The binder covers a surface of a DUF4160 domain-containing protein from Actinomycetes, where strands rich in aromatic side chains are flanked by the N-terminus and by loops carrying charged residues. It is a 91-residue minibinder that meets this surface mainly with its first two helices.

Target: MPKLSFFYGISIYMYPRDHNPPHFHAIYGEFSAQVLISNGLLVNGSLPRRAERLVREWLHAHQNEIYQAWINLQGGKSVEAIEPLR

Starting binder: RHHYSRRDYRRALRRVRRILRRLAREARRLFRRAGLSKGEFADFMREFFRDQAIFWERELRRRFPRFFSRRDFRRFMRDLLEDILREVERE

Co-folded model of the target and the binder:
Amino acid sequence: MPKLSFFYGISIYMYPRDHNPPHFHAIYGEFSAQVLISNGLLVNGSLPRRAERLVREWLHAHQNEIYQAWINLQGGKSVEAIEPLR
Amino acid sequence: RHHYSRRDYRRALRRVRRILRRLAREARRLFRRAGLSKGEFADFMREFFRDQAIFWERELRRRFPRFFSRRDFRRFMRDLLEDILREVERE
């Protein structure tokens, strides 16, 4: 199950059997980007500044859950959705 | 932008179609790489399109309040999703 969260028009996805380093995918309108879980850096694609800030705020608020989701997904387990940014 | 026409609105819908087709192709490549089935992709696309509809409805209603129709936009999104899923089934 690839969808992890949705807030302020930003969709967050994570995929099984994806490559390292640990990351998730963010989609906002026409923009898509891969985001490193460790530090929130965008490594492929781009997001508008406001969307990027919101994604990093969400990452900061849920970093342990997001890391656990990565570990579970790469280990063949399902994951639950993570609470959206308020 | 008080000077938008219906032609401008139709052009915006064509742009939304192009964006969604690109994002769907990106997702399809990731699903294939991850070994996920066509059925799993179809389920993902239904959820993805629901989220995308929230985003684009907000943008289109804001920019084209005189021409935006939620009923017509829902039909546009449904038809586009059906086209994409039909294309994937032919793979």

Nothing here is measured experimentally: all structures and binding effects are computed predictions. Each candidate adds mutations to the baseline, the best binder so far, and is compared with it.

## Candidate 1: R15K+L23A+L36A

In helix 1, R15 forms a salt bridge with target E30 and L23 rests on target I27, while loop residue L36 touches target P16. The modelled interaction gets much weaker, so the starting design remains the baseline. K15 keeps the bridge, but neither alanine holds a steady contact, and the binder's R22 and L30 also lose contacts. Lost hydrophobic packing is the likely cause.

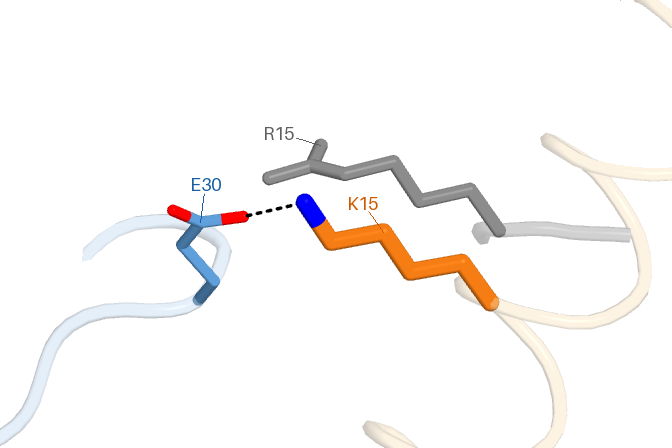
R15K beside target E30, with the old side chain gray, the new one orange and target residues blue. Throughout, dashed lines are the polar contacts of just the one model drawn; the text counts only contacts that most of the models share.

## Candidate 2: L30Y

L30, in helix 1, lies against target Y15 and H25. The mutant is a better predicted binder and becomes the baseline. Tyrosine keeps both contacts and hydrogen-bonds to target Q34, probably because its ring suits the aromatic neighbours while its hydroxyl reaches a polar partner.

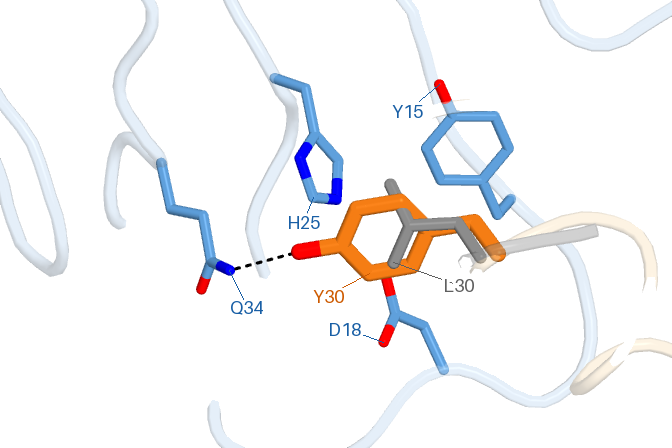
L30Y with target Y15, D18, H25 and Q34.

## Candidate 3: L23H+E47D+E89A

L23 touches target I27. E47, in helix 2, contacts target M1 and forms a salt bridge with target K3, while E89 in helix 3 has no steady target contact. The predicted effect is positive, and all three mutations carry forward. H23 still meets I27 and adds a hydrogen bond to the target's G29 backbone. D47 retains only the bridge, and A89 stays off the interface. The new bond may explain the gain, though no mutation is isolated.

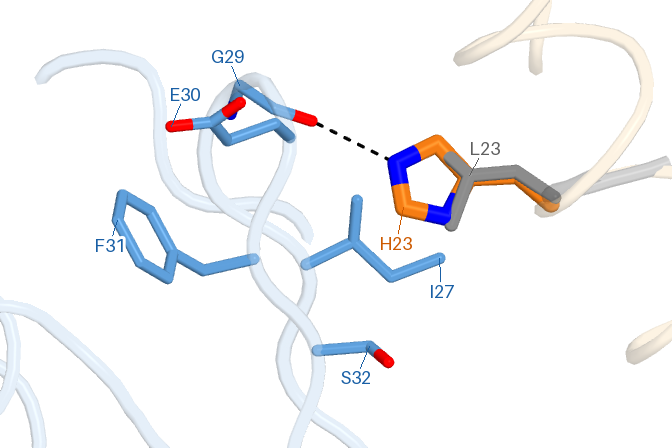
L23H near target I27, G29 and E30.

## Candidate 4: F44H

F44, in helix 2, sits against target P2 and Y13. Predicted binding is essentially unchanged, and the baseline stays. Histidine touches the same residues, suggesting that a smaller, more polar ring can do the same job.

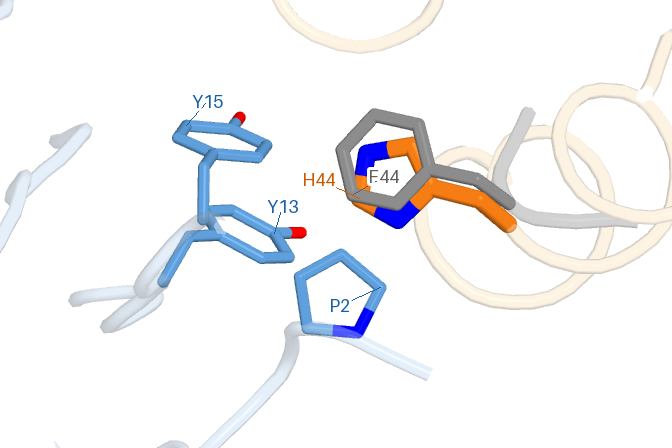
F44H with target P2, Y13 and Y15.

## Candidate 5: R22L+R33Y+F48N

In helix 1, R22 hydrogen-bonds to the target's E30 backbone and R33 pairs with target D18. F48, in helix 2, covers target Y13 and I27. The calculation strongly disfavors this set, and it is dropped. L22 loses contact, Y33 only grazes target R17, and N48 scarcely reaches its old partners. The binder's F31 and F44 shift from target P2 to M1. Losing two polar links and hydrophobic cover probably outweighs a new bond from binder D51 to target S11.

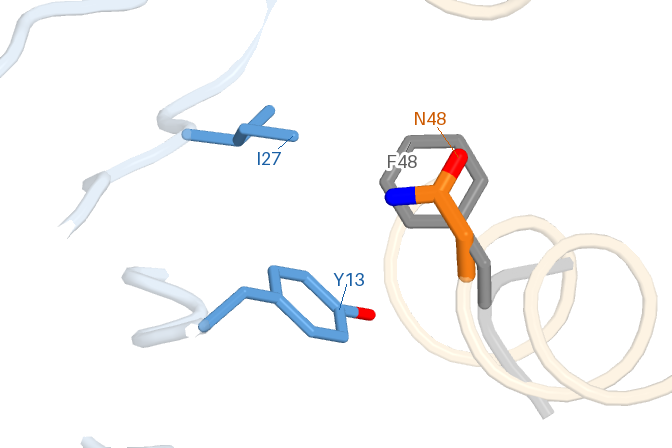
F48N with target Y13 and I27.

## Candidate 6: F55Y

F55, in helix 2, lies over target G9, Y28 and G29. The predicted effect is neutral, so phenylalanine stays. Y55 keeps Y28 and G29, while binder D51 and W56 gain contacts with target S11 and E30, respectively. The ring seems to suffice, with no evident benefit from the hydroxyl.

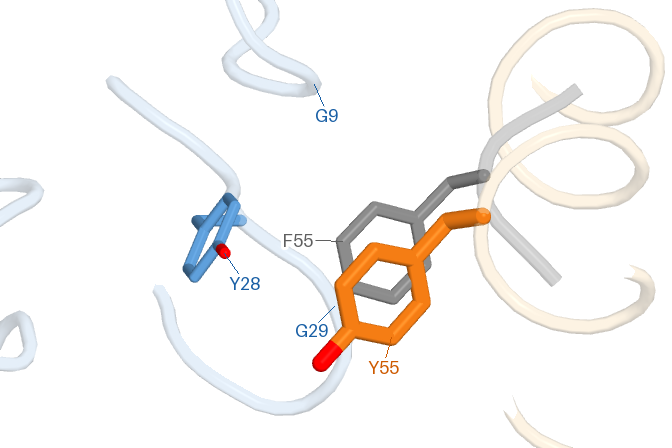
F55Y with target G9, Y28 and G29.

## Candidate 7: F44H+F48L+D51G

All three positions are in helix 2. F44 touches target P2 and Y13, F48 covers target Y13 and I27, and D51 meets target F6 and pairs with target K3. This candidate is expected to be a stronger binder and becomes the baseline.

H44 adds packing and a hydrogen bond with target Y15. L48 keeps both partners and gains a backbone hydrogen bond to Y13, while G51 gives up the salt bridge and only brushes F6. Binder D47 now hydrogen-bonds to Y13, and binder Q52 to the target's G29 backbone. Smaller side chains may let the helix settle closer. Since F44H alone is neutral, the gain appears to need at least one of the other mutations.

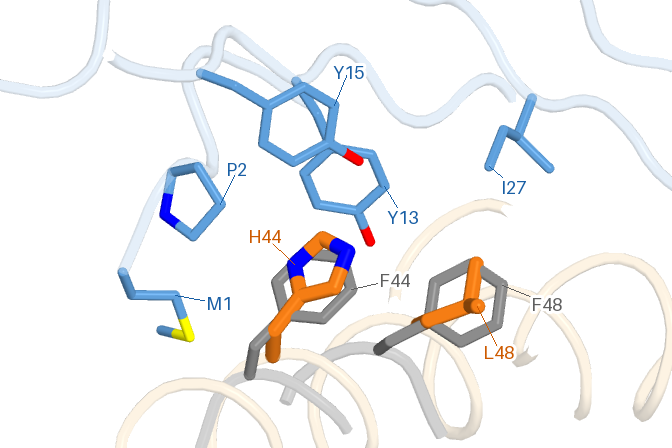
F44H and F48L with target P2, Y13, Y15 and I27.

## Candidate 8: E26R+A34F+Q52E

In helix 1, E26 hydrogen-bonds to target S32, and A34 touches target P16 while bonding through its backbone to target R17. Q52, in helix 2, contacts target G29. The result is a far poorer predicted binder and is discarded. The hydrogen bonds survive, but F34 trades P16 for target H19, and the binder's F31 and H44 leave target P2. The bulky ring may displace the binder, although the altered charges could also contribute.

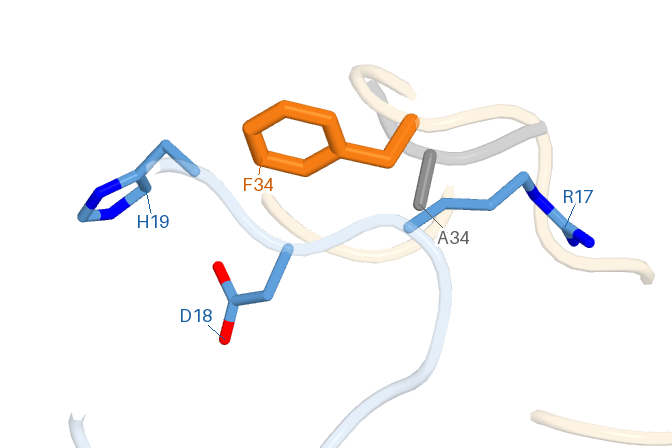
A34F with target R17, D18 and H19, the old binder laid onto the new pose.

## Candidate 9: F55L

F55 rests on target Y28 and G29. The modelled interaction gets weaker, and the baseline is kept. Leucine touches the same residues, so the contacts do not explain the loss. Given that tyrosine is tolerated, a flat ring may cover this patch better than a branched chain.

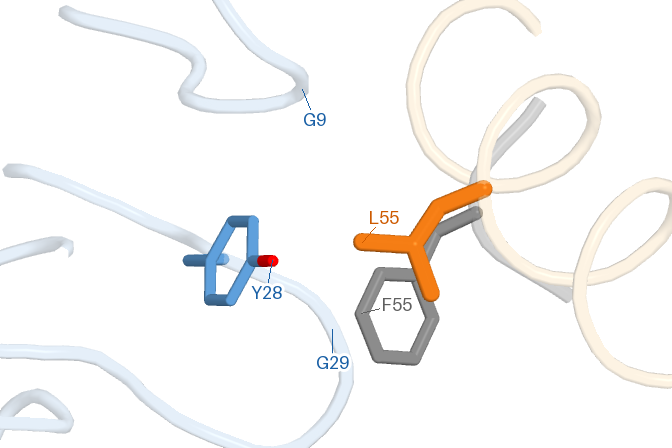
F55L with target G9, Y28 and G29.

## Candidate 10: H44Y+Q52I+F55N

H44 touches target P2, Y13 and Y15, hydrogen-bonding to the last. Q52 bonds to the target's G29 backbone, and F55 covers target Y28 and G29. The predicted effect is strongly negative, and nothing carries forward. Y44 keeps the Y15 bond but moves from P2 to target M1. I52 loses its hydrogen bond, and N55 leaves G29 to bond with the target's G9 backbone. The binder's E26 and F31 also lose contacts, suggesting a disturbance across both helices.

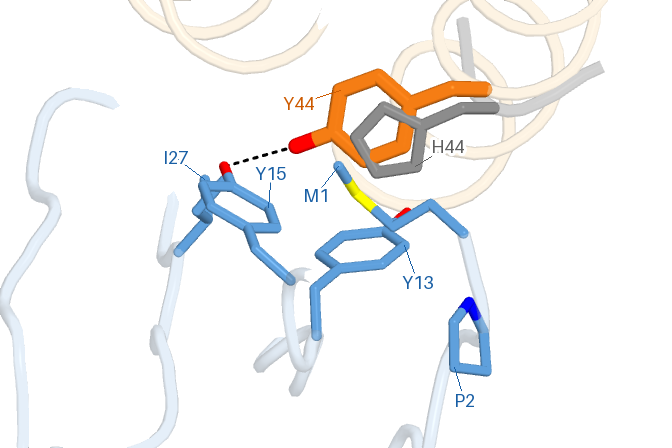
H44Y with target M1, P2, Y13 and Y15.

## Candidate 11: R15K

R15 forms a salt bridge with target E30. The calculation finds little difference, so arginine stays. K15 has no steady target contact, which suggests that the bridge contributes little and that the alanines account for the loss in candidate 1.

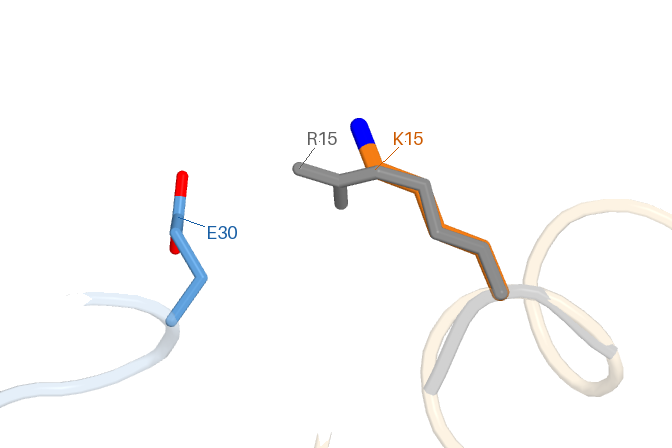
R15K beside target E30.

## Candidate 12: F31A+A34F+F55Q

The binder's F31, in helix 1, contacts target P2 and Y15. A34 meets target P16 and R17, and F55 covers target Y28 and G29. This combination is expected to be a much weaker binder and is set aside. A31 only grazes target M1, and F34 leaves P16 for target Y15, R17 and D18. Q55 hydrogen-bonds to Y28 but loses G29, and binder H44 leaves P2. The added ring apparently cannot replace the two removed.

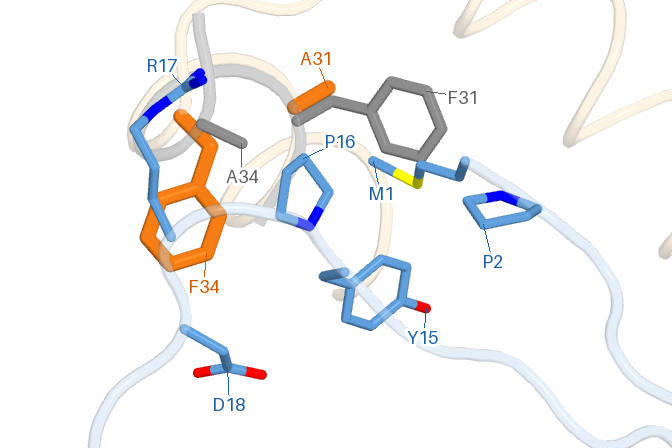
A34F and F31A with target P2, Y15, P16, R17 and D18.

## Candidate 13: Y30R+R33A+D47T

Y30 touches target Y15, D18 and H25 and bonds to target Q34, while R33 has no steady contact in this baseline. D47 meets target M1, pairs with target K3 and bonds to target Y13. The calculation disfavors the set, leaving the baseline in place. R30 gains a salt bridge with D18 but loses H25 and Q34. A33 stays clear, T47 merely touches K3, and other binder residues lose contacts with target P2 and P16. The new bridge probably cannot offset these losses.

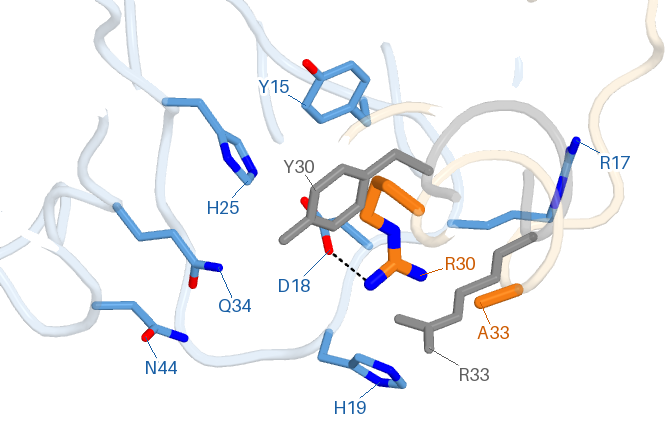
Y30R and R33A near target Y15, D18, H25 and Q34.

## Candidate 14: E26D+L36M+D47A

E26 bonds to target S32, L36 touches target P16, and D47 links target K3 and Y13. The modelled interaction weakens sharply, so the mutations are dropped. M36 keeps P16, but D26 loses contact and A47 hardly reaches its partners. Aspartate may be too short at 26, and alanine offers neither charge nor a side-chain hydrogen bond at 47.

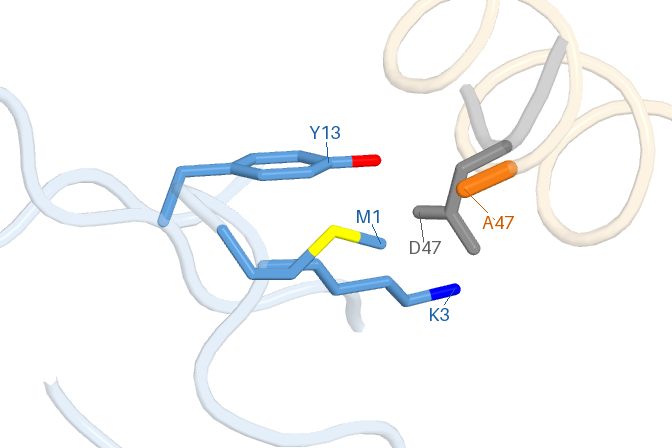
D47A with target M1, K3 and Y13.

## Candidate 15: H23A+D43L+H44D

H23 engages target I27 and G29, D43 in helix 2 grazes target M1, and H44 meets target P2, Y13 and Y15. This is a far poorer predicted binder, and the baseline stands. No reliable pose emerges, so new contacts cannot be assigned. Removing a hydrogen-bonding ring from each helix is a plausible cause.

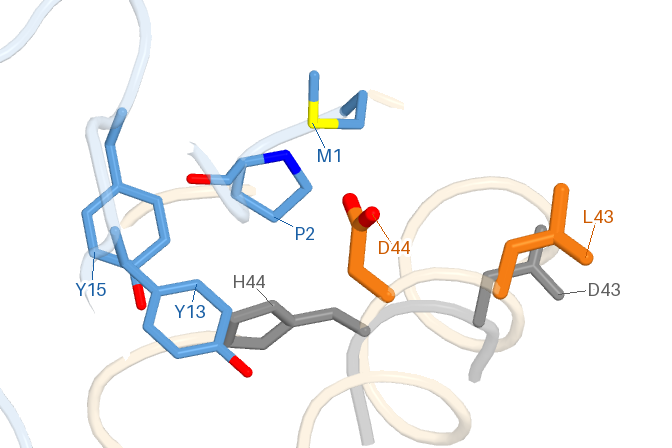
H44D and D43L with target M1, P2, Y13 and Y15.

## Candidate 16: F41Y+H44F+L80I

F41 in helix 2 and L80 in helix 3 have no steady target contact, while H44 touches target P2, Y13 and Y15. The predicted effect is negative, and the baseline is retained. Y41 and I80 remain off the interface. F44 keeps both tyrosines but lacks the Y15 hydrogen bond, and both it and binder F31 lose P2. Histidine may fit better alongside L48 and G51, though the other two mutations could affect the fold.

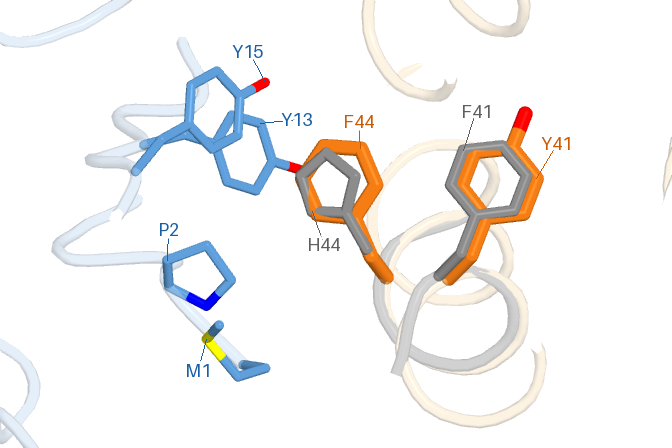
H44F and F41Y with target M1, P2, Y13 and Y15.

## What the predictions favor

Candidate 7 is the best design overall, carrying L23H+L30Y+F44H+E47D+F48L+D51G+E89A. It is a much better predicted binder than the start, with a confidently modelled interface.

Final binder: RHHYSRRDYRRALRRVRRILRRHAREARRYFRRAGLSKGEFADHMRDLFRGQAIFWERELRRRFPRFFSRRDFRRFMRDLLEDILREVARE

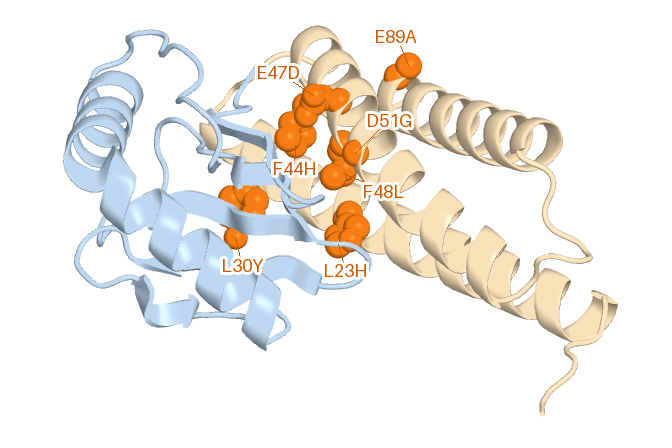
The final complex, with the target pale blue, the binder pale orange and side chains that differ from the start as orange spheres.

The predictions favor side chains that pack and hydrogen-bond together. The clearest case is binder Y30, against target Y15, H25 and Q34. Binder H23 plays a similar role at target I27 and G29, as does binder H44 at target P2, Y13 and Y15, though these histidines help only as parts of combinations tested.

They also favor an aromatic ring at binder position 55, over target Y28 and G29. Grouped mutations suggest keeping hydrophobic residues at 31, 36 and 48, a small one at 34 beside target P16, glutamate at 26 for target S32, and an acid at 47 for target K3. The salt bridges from binder positions 15 and 51 appear dispensable.

The changes to avoid are leucine at 55 and, on the less direct evidence of combinations, bulk at 34, alanine at 23, 31, 36 or 47, and small polar residues at 44, 48 or 55. Many of the poorer predicted binders also lose contact with target P2, making that packing worth preserving.